# Reviewing a helical minibinder against a DUF4376 domain protein

## The starting design and how it sits

The target is a DUF4376 domain-containing protein from Pasteurellaceae. Nothing here has been measured: the structures and every effect on binding are computational predictions.

Target sequence: MKYFFDKKSNAFLVEGIHTITTDAITVTAEFYEQAIEARASGAEIYVESGEVRISAPRPSPYHERVGRLWQLKDSGKQAQLLAQRVQVRKQINAKRDECVNGGVYVHQIDKWVDTDEKGQANLVQIKADFDLNGKEQEFSLICADNSVYQLNYESFKAVWNAVRELKTKMFENAYMHKILLEQNNNPLEYDWSLGWAKTYEETINE

Starting design: SEEVREFARRMYERMKKGVEEGKPEEAYREVFDELIEKAVNNREYQKVFQKFLWGKSRGRIDKPDKVYREILRAVDS

Here is the predicted structure of the unmutated complex.
């Protein structure tokens, strides 16, 4: 059984059932079945350069037409991979910053110390006072639990070193994960959960 | 695992040789590159990698004995 498409009427013609117009374009039975199904789902049938085609929108800028289907281009696979790596890097950086700003336990004073911007700025000011006015001073530190600890120079150094160590470790852990992420061809499945310090909030909510 | 422990020993010997030859940075880079390959999908190698990076940050690239002990402790825990 032969099938045709008539451009003027935008209709399919079947030999033996319809009168075949002189301008009708021959189509395969497979194309006819695909086109009927596609049109029932909202596609348009049209003629371009003597060929009968089924209209479908391009799913994304990274897709190319392969026959009657769309598939992700090889260049689009690379762009998607890079975009996924950017997405995961942002998540890693956000986790790093959460941990850096989330406090640190200082075992020498048995206290959690704030490590957010205000907490770090406070420690810098105390260091400056030690540098300007001598090491014999003491300072009141409000700890994460709102208790007060009297810092002398030695306990201040312990706090300072713990904060520096936290920041260095979290930035290194993020660096490690970002390096390993770059080697991963499935970035959304990369497990970057290893090596993050617990925050004060996480510790009290356990 | 025994595979990771054997890698840690090879890494230690390479770093030790690099220090003895006065080229610890070259040895560090070789181990670093191999760790990337091994740690990409292996949590135990990630623990090794983490301790290896920490050793450099603490200025221990020329003290491979200390870094090796930390690595073994991490692998064994």
């Amino acid at each position: 059984m032969k099938y045709f498409f008539d451009k003027k009427s935008n209709a399919f013609l079947v030999e033996g059932i319809h009168t075949i117009t002189t301008d009708a374009i021959t189509v395969t039975a497979e194309f006819y079945e695909q086109a009927i199904e596609a049109r029932a789902s909202g596609a348009e049938i049209y003629v371009e350069s003597g060929e009968v085609r089924i209209s479908a929108p391009r799913p994304s800028p990274y897709h190319e037409r392969v026959g009657r289907l769309w598939q992700l281009k090889d260049s689009g696979k690379q762009a998607q991979l890079l975009a996924q790596r950017v997405q995961v890097r942002k998540q890693i950086n956000a986790k790093r910053d959460e941990c850096v700003n989330g406090g640190v336990y200082v075992h020498q004073i048995d206290k959690w110390v704030d490590t957010d911007e205000k907490g770090q700025a406070n420690l810098v000011q105390i260091k400056a006072d030690f540098d300007l006015n001598g090491k014999e001073q003491e300072f009141s530190l409000i700890c994460a639990d709102n208790s007060v600890y009297q810092l002398n120079y030695e306990s201040f150094k312990a706090v300072w070193n713990a904060v520096r160590e936290l920041k260095t470790k979290m930035f290194e852990n993020a660096y490690m994960h970002k390096i390993l992420l770059e080697q991963n061809n499935n970035p959304l499945e990369y497990d970057w959960s290893l090596g993050w310090a617990k925050t004060y909030e996480e510790t009290i909510n356990e | 695992s025994e595979e990771v422990r054997e890698f840690a020993r090879r890494m230690y010997e390479r770093m030790k040789k690099g220090v003895e030859e006065g080229k610890p940075e070259e040895a560090y880079r070789e181990v670093f590159d191999e760790l990337i390959e091994k740690a990409v999908n292996n949590r135990e190698y990630q623990k090794v990698f983490q301790k290896f990076l920490w050793g450099k940050s603490r200025g221990r690239i020329d003290k491979p004995d200390k870094v090796y002990r930390e690595i073994l402790r991490a692998v064994d825990s």

The starting design is a 77-residue minibinder that meets the target with its helices 2 and 3. On the target, the site is a helical stretch from E165 to Q183 followed by loop residues from N184 to G195. From binder helix 2, F32, I36, A39 and V40 reach Y175, I179, L180 and Q183. From helix 3, R43 pairs with the acidic D191, K47 lies against L194, F49 and L53 cover the greasy patch around M176, and W54 and S57 reach the stretch from E165 to E172. The site is therefore mixed, with an oily centre and charged or polar residues at both ends.

## The centre of helix 3, facing N173 and M176

The first design combines A39->D/R43->Q/F49->Y/Q50->M. In the starting design, A39 touches target L180, R43 forms a salt bridge with D191 and a hydrogen bond with S193, F49 sits on M176 and L180, and Q50 hydrogen-bonds to N173 while resting on M176. Scored the four-mutation variant; predicted verdict: strongly detrimental. The starting design stays the running best. The model cannot place the new side chains with confidence, so no contacts can be read. Losing the positive charge opposite D191 may contribute, but the mutations cannot be separated.

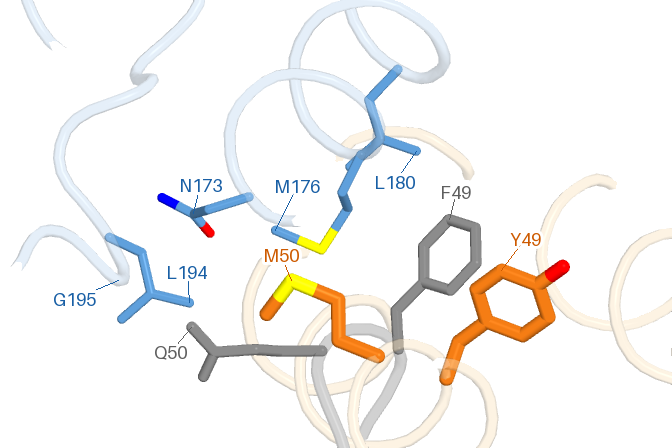
Close-up of Q50->M and F49->Y near target residues N173, M176 and L180, with the old side chains gray, the new ones orange, the target's residues blue, and the variant laid onto the earlier design's pose. Each close-up shows one of several predicted models, with close polar atoms joined by dashes; the text goes by what most predictions agree on, which may be fewer bonds.

The next design changes only Q50->L, at the residue that hydrogen-bonds to N173 and touches M176. Change: Q50->L. Predicted effect on the binder's hold on the target: tighter. It becomes the running best. L50 gives up the hydrogen bond but still lies against both N173 and M176, and binder R58 gains a salt bridge with target E172. A likely reason is that an oily side chain suits M176 better than a polar one.

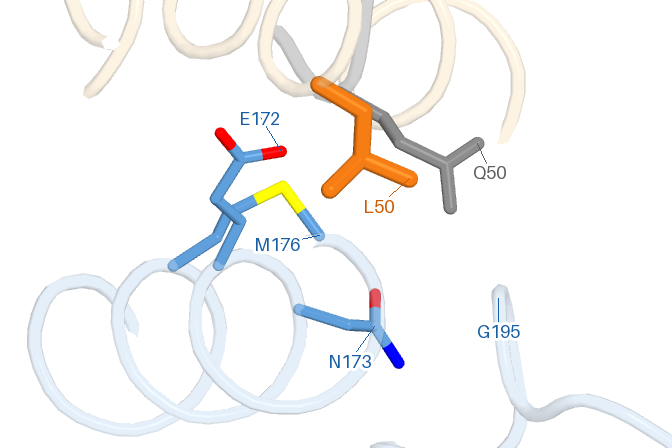
Close-up of Q50->L beside target residues N173 and M176.

L53->Q comes next. L53 sits one helical turn from W54's end of the interface and covers target Y175 and M176. According to the prediction, L53->Q makes the binder much worse at holding the target, so the running best keeps L53. Q53 still touches M176 but loses Y175, and nearby contacts from F32 and Q46 also drop away. The probable cause is a polar group placed where the surroundings are largely hydrophobic.

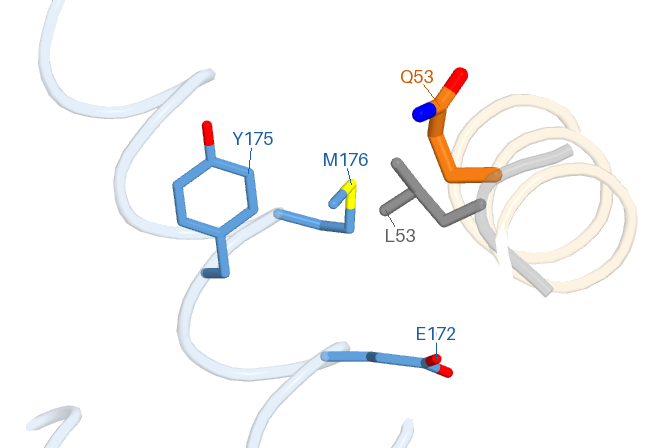
Close-up of L53->Q with target residues E172, Y175 and M176.

## The far end of helix 3, from E165 to E172

R58 is near the end of the binder's interface, where it forms salt bridges with target E165 and E172 and lies against T168. The mutation is R58->F. If R58->F is applied to the binder, predicted binding will go up, and the design becomes the running best. F58 covers E165, T168 and K169, while W54 gains a hydrogen bond to the backbone of K169 and contacts with K169 and E172. The broad aromatic surface, together with W54's new contacts, plausibly repays the lost salt bridges.

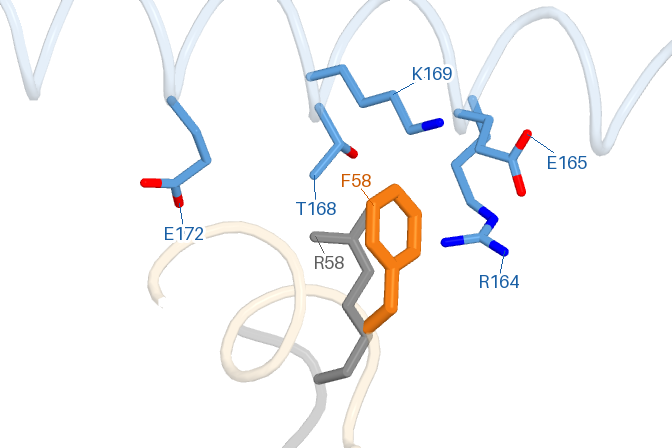
Close-up of R58->F with target residues E165, T168, K169 and E172.

With F58 in place, L53->Q is tried again, and L53 still covers Y175 and M176. L53->Q is worth a look, because it is predicted to impair binding to the target severely. The running best is unchanged. Here Q53 hydrogen-bonds to E172 and loses both hydrophobic contacts, and W54's hydrogen bond to K169 disappears too. The new polar bond apparently does not make up for the lost oily contact.

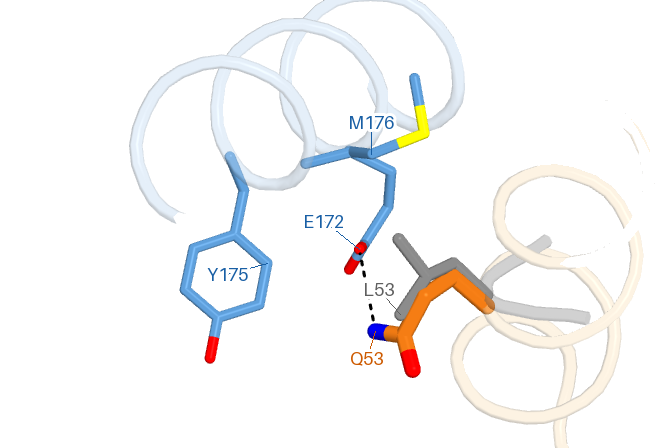
Close-up of L53->Q in the F58 background, with target residues E172, Y175 and M176.

The following design carries Q46->N/L53->V/W54->Y/F58->Y. Before the change, Q46 touches L180, L53 covers Y175 and M176, W54 bonds to the backbone of K169 and rests on K169 and E172, and F58 covers E165, T168 and K169. The four mutations leave the binder's predicted hold on the target, versus the running best, much looser, and none is kept. No confident placement is available for the new residues. Three of the four side chains lose size, which may thin the contact, but no single mutation can be blamed.

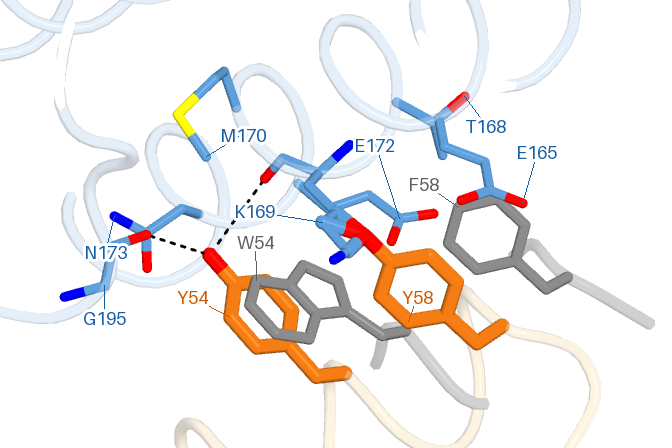
Close-up of W54->Y and F58->Y around target residues E165, T168, K169 and E172.

Another combination is Q46->R/K47->E/L50->F/F58->A. Q46 touches L180, K47 lies against L194, L50 covers N173 and M176, and F58 covers E165, T168 and K169. Scored the combined variant; predicted verdict: strongly detrimental, with the running best retained. The new side chains again lack a trustworthy pose. F58->A removes a large aromatic surface, a plausible part of the loss, though the other three mutations may matter as much.

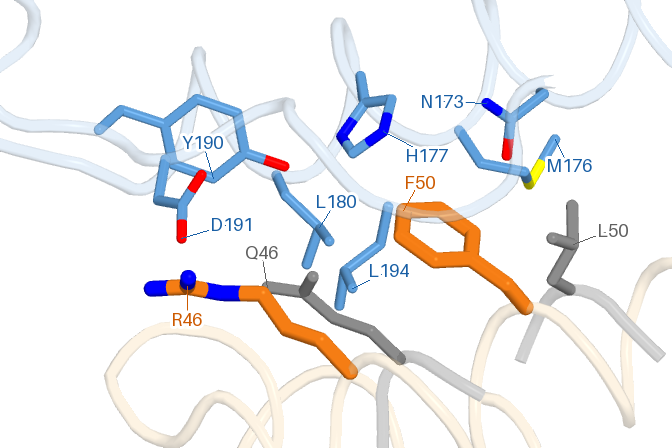
Close-up of L50->F and Q46->R near target residues N173, M176, L180 and L194.

## Helix 2 and the L194 edge

F32, on helix 2, rests on target I179. Change: F32->Y. Predicted effect on the binder's hold on the target: much looser. F32 stays in the running best. Y32 makes only faint contact with I179, and binder N41 loses its hydrogen bond to N184. The added hydroxyl probably sits poorly beside an oily isoleucine.

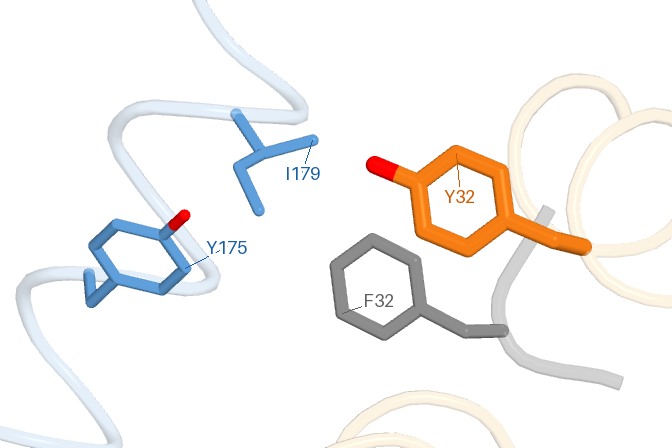
Close-up of F32->Y with target residues Y175 and I179.

K47, at the start of helix 3, lies against target L194 in the loop. The mutation is K47->Y. According to the prediction, it makes the binder much worse at holding the target, and it is not carried forward. Y47 keeps the L194 contact, while N41 again loses its hydrogen bond to N184. These contacts do not really explain so large a drop.

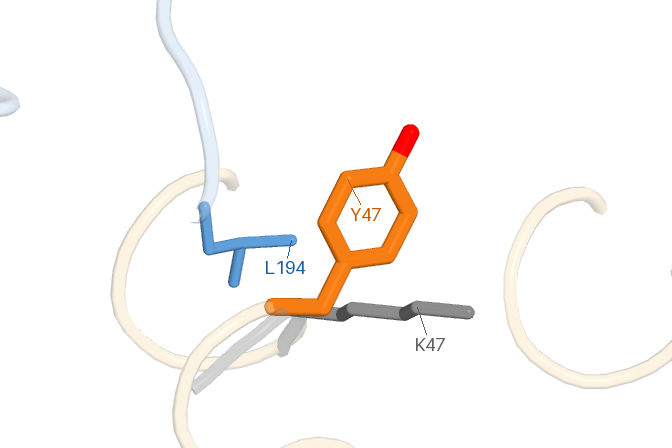
Close-up of K47->Y with target residue L194.

A39 is a small residue on helix 2 that touches target L180. The mutation is A39->M. If A39->M is applied to the binder, predicted binding will go down sharply, so alanine remains. M39 has no reliable pose. A longer side chain may simply not fit where alanine does.

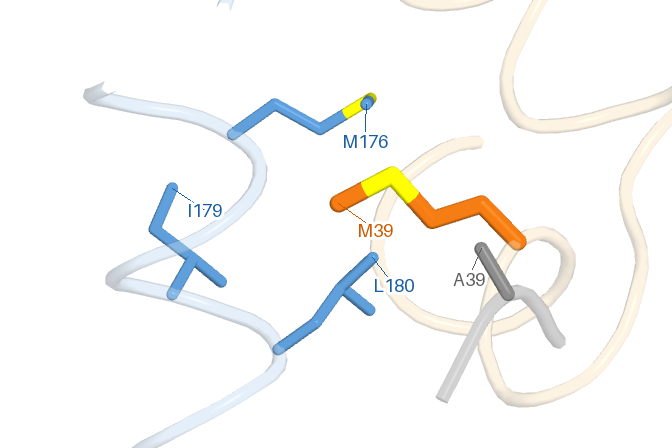
Close-up of A39->M with target residues M176, I179 and L180.

## Both helices around M176, I179 and L180

This design combines F49->L/L50->N/L53->M/F58->R. The old residues cover M176 and L180 from F49, N173 and M176 from L50, Y175 and M176 from L53, and E165, T168 and K169 from F58. The set is worth a look, because it is predicted to impair binding to the target. The running best stands. L49 keeps both contacts, N50 hydrogen-bonds to N173 and touches M176, and M53 adds E172, but R58 has no steady contact. The loss of F58's aromatic surface is a reasonable suspect, not a proven one.

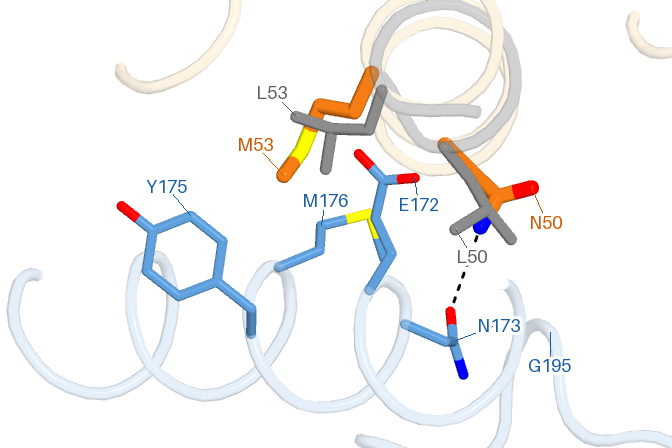
Close-up of L53->M and L50->N with target residues E172, N173, Y175 and M176.

Next come I36->M/V40->A/R43->K/K51->Q. I36 touches I179 and Q183, V40 touches Q183, R43 pairs with D191, bonds to S193 and rests on L194, and K51 has no steady target contact. Together they leave the binder's predicted hold on the target, versus the running best, tighter, and all four are carried forward. M36 rests on I179, and its backbone hydrogen-bonds to Q183. A40 makes only slight contact, K43 keeps the salt bridge and the S193 bond, and F49 now reaches I179. Retaining a positive charge opposite D191 fits the result, but the gain belongs to the set.

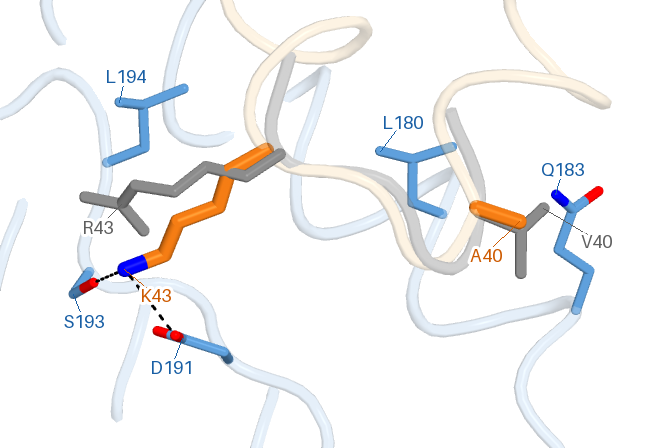
Close-up of R43->K and V40->A with target residues Q183, D191, S193 and L194.

In this new background F49 covers M176, I179 and L180, and F49->L is tested alone. Scored the F49->L variant; predicted verdict: detrimental. F49 stays. L49 still touches M176 and L180 but not I179, and A39 and Q46 lose contacts as well. The smaller, non-aromatic side chain probably covers less of this patch.

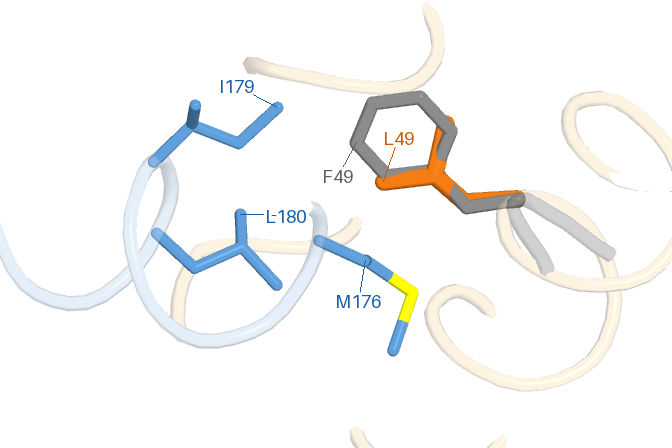
Close-up of F49->L with target residues M176, I179 and L180.

A further design makes F32->E/A39->R/Q46->N/L50->F. F32 rests on I179, A39 on L180, Q46 on M176 and L180, and L50 on N173 and M176. Change: all four mutations. Predicted effect on the binder's hold on the target: much looser, and the running best is unchanged. No new pose can be trusted. Charged residues at 32 and 39 would face an oily surface, a likely but unisolated problem.

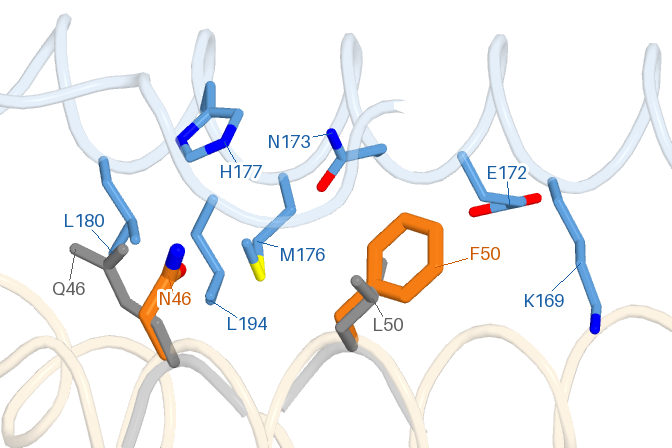
Close-up of L50->F and Q46->N near target residues N173, M176 and L180, with the variant laid onto the earlier design's pose.

M36->V revisits helix 2, where M36 touches I179 and its backbone bonds to Q183. According to the prediction, M36->V makes the binder no better or worse at holding the target, and the running best keeps M36. V36 touches both I179 and Q183, while F49 loses I179. Either oily side chain seems able to cover I179.

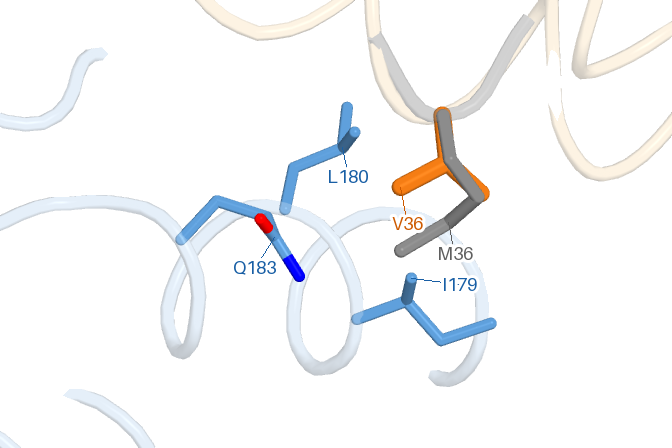
Close-up of M36->V with target residues I179, L180 and Q183.

## The final design

The overall best carries I36->M/V40->A/R43->K/Q50->L/K51->Q/R58->F relative to the start. Its predicted hold is far tighter than the starting design's, and its modelled interface is confident.

Final design: SEEVREFARRMYERMKKGVEEGKPEEAYREVFDELMEKAANNKEYQKVFLQFLWGKSFGRIDKPDKVYREILRAVDS

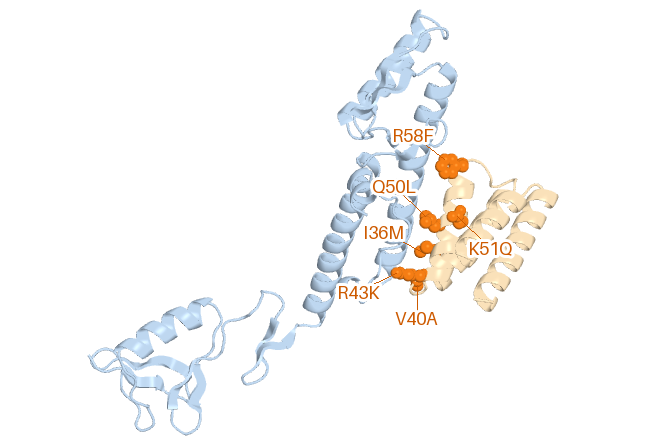
The whole final complex, with the target pale blue, the binder pale orange, and the side chains that differ from the start shown as orange spheres.

## What this target wants from a binder

The predictions favor an oily centre on helix 3. Leucine at 50 beats glutamine, leucine at 53 beats glutamine in two backgrounds, and phenylalanine at 49 beats leucine. Other replacements at 50 and 53 appear only in combinations, so they remain open. At the far end, phenylalanine at 58 beats arginine and works beside W54 over E165, T168 and K169.

On helix 2, they favor phenylalanine over tyrosine at 32 and a small alanine over methionine at 39, while position 36 accepts methionine or valine against I179. Near the loop, a positive charge at 43 suits D191, with lysine and arginine both able to pair with it, and lysine at 47 is preferred to tyrosine for reasons the contacts leave unclear.

What to avoid is polarity at 53, an added hydroxyl at 32 and bulk at 39. Charge at 32 or 39, and loss of the positive charge at 43, look risky too, but those were seen only in combinations.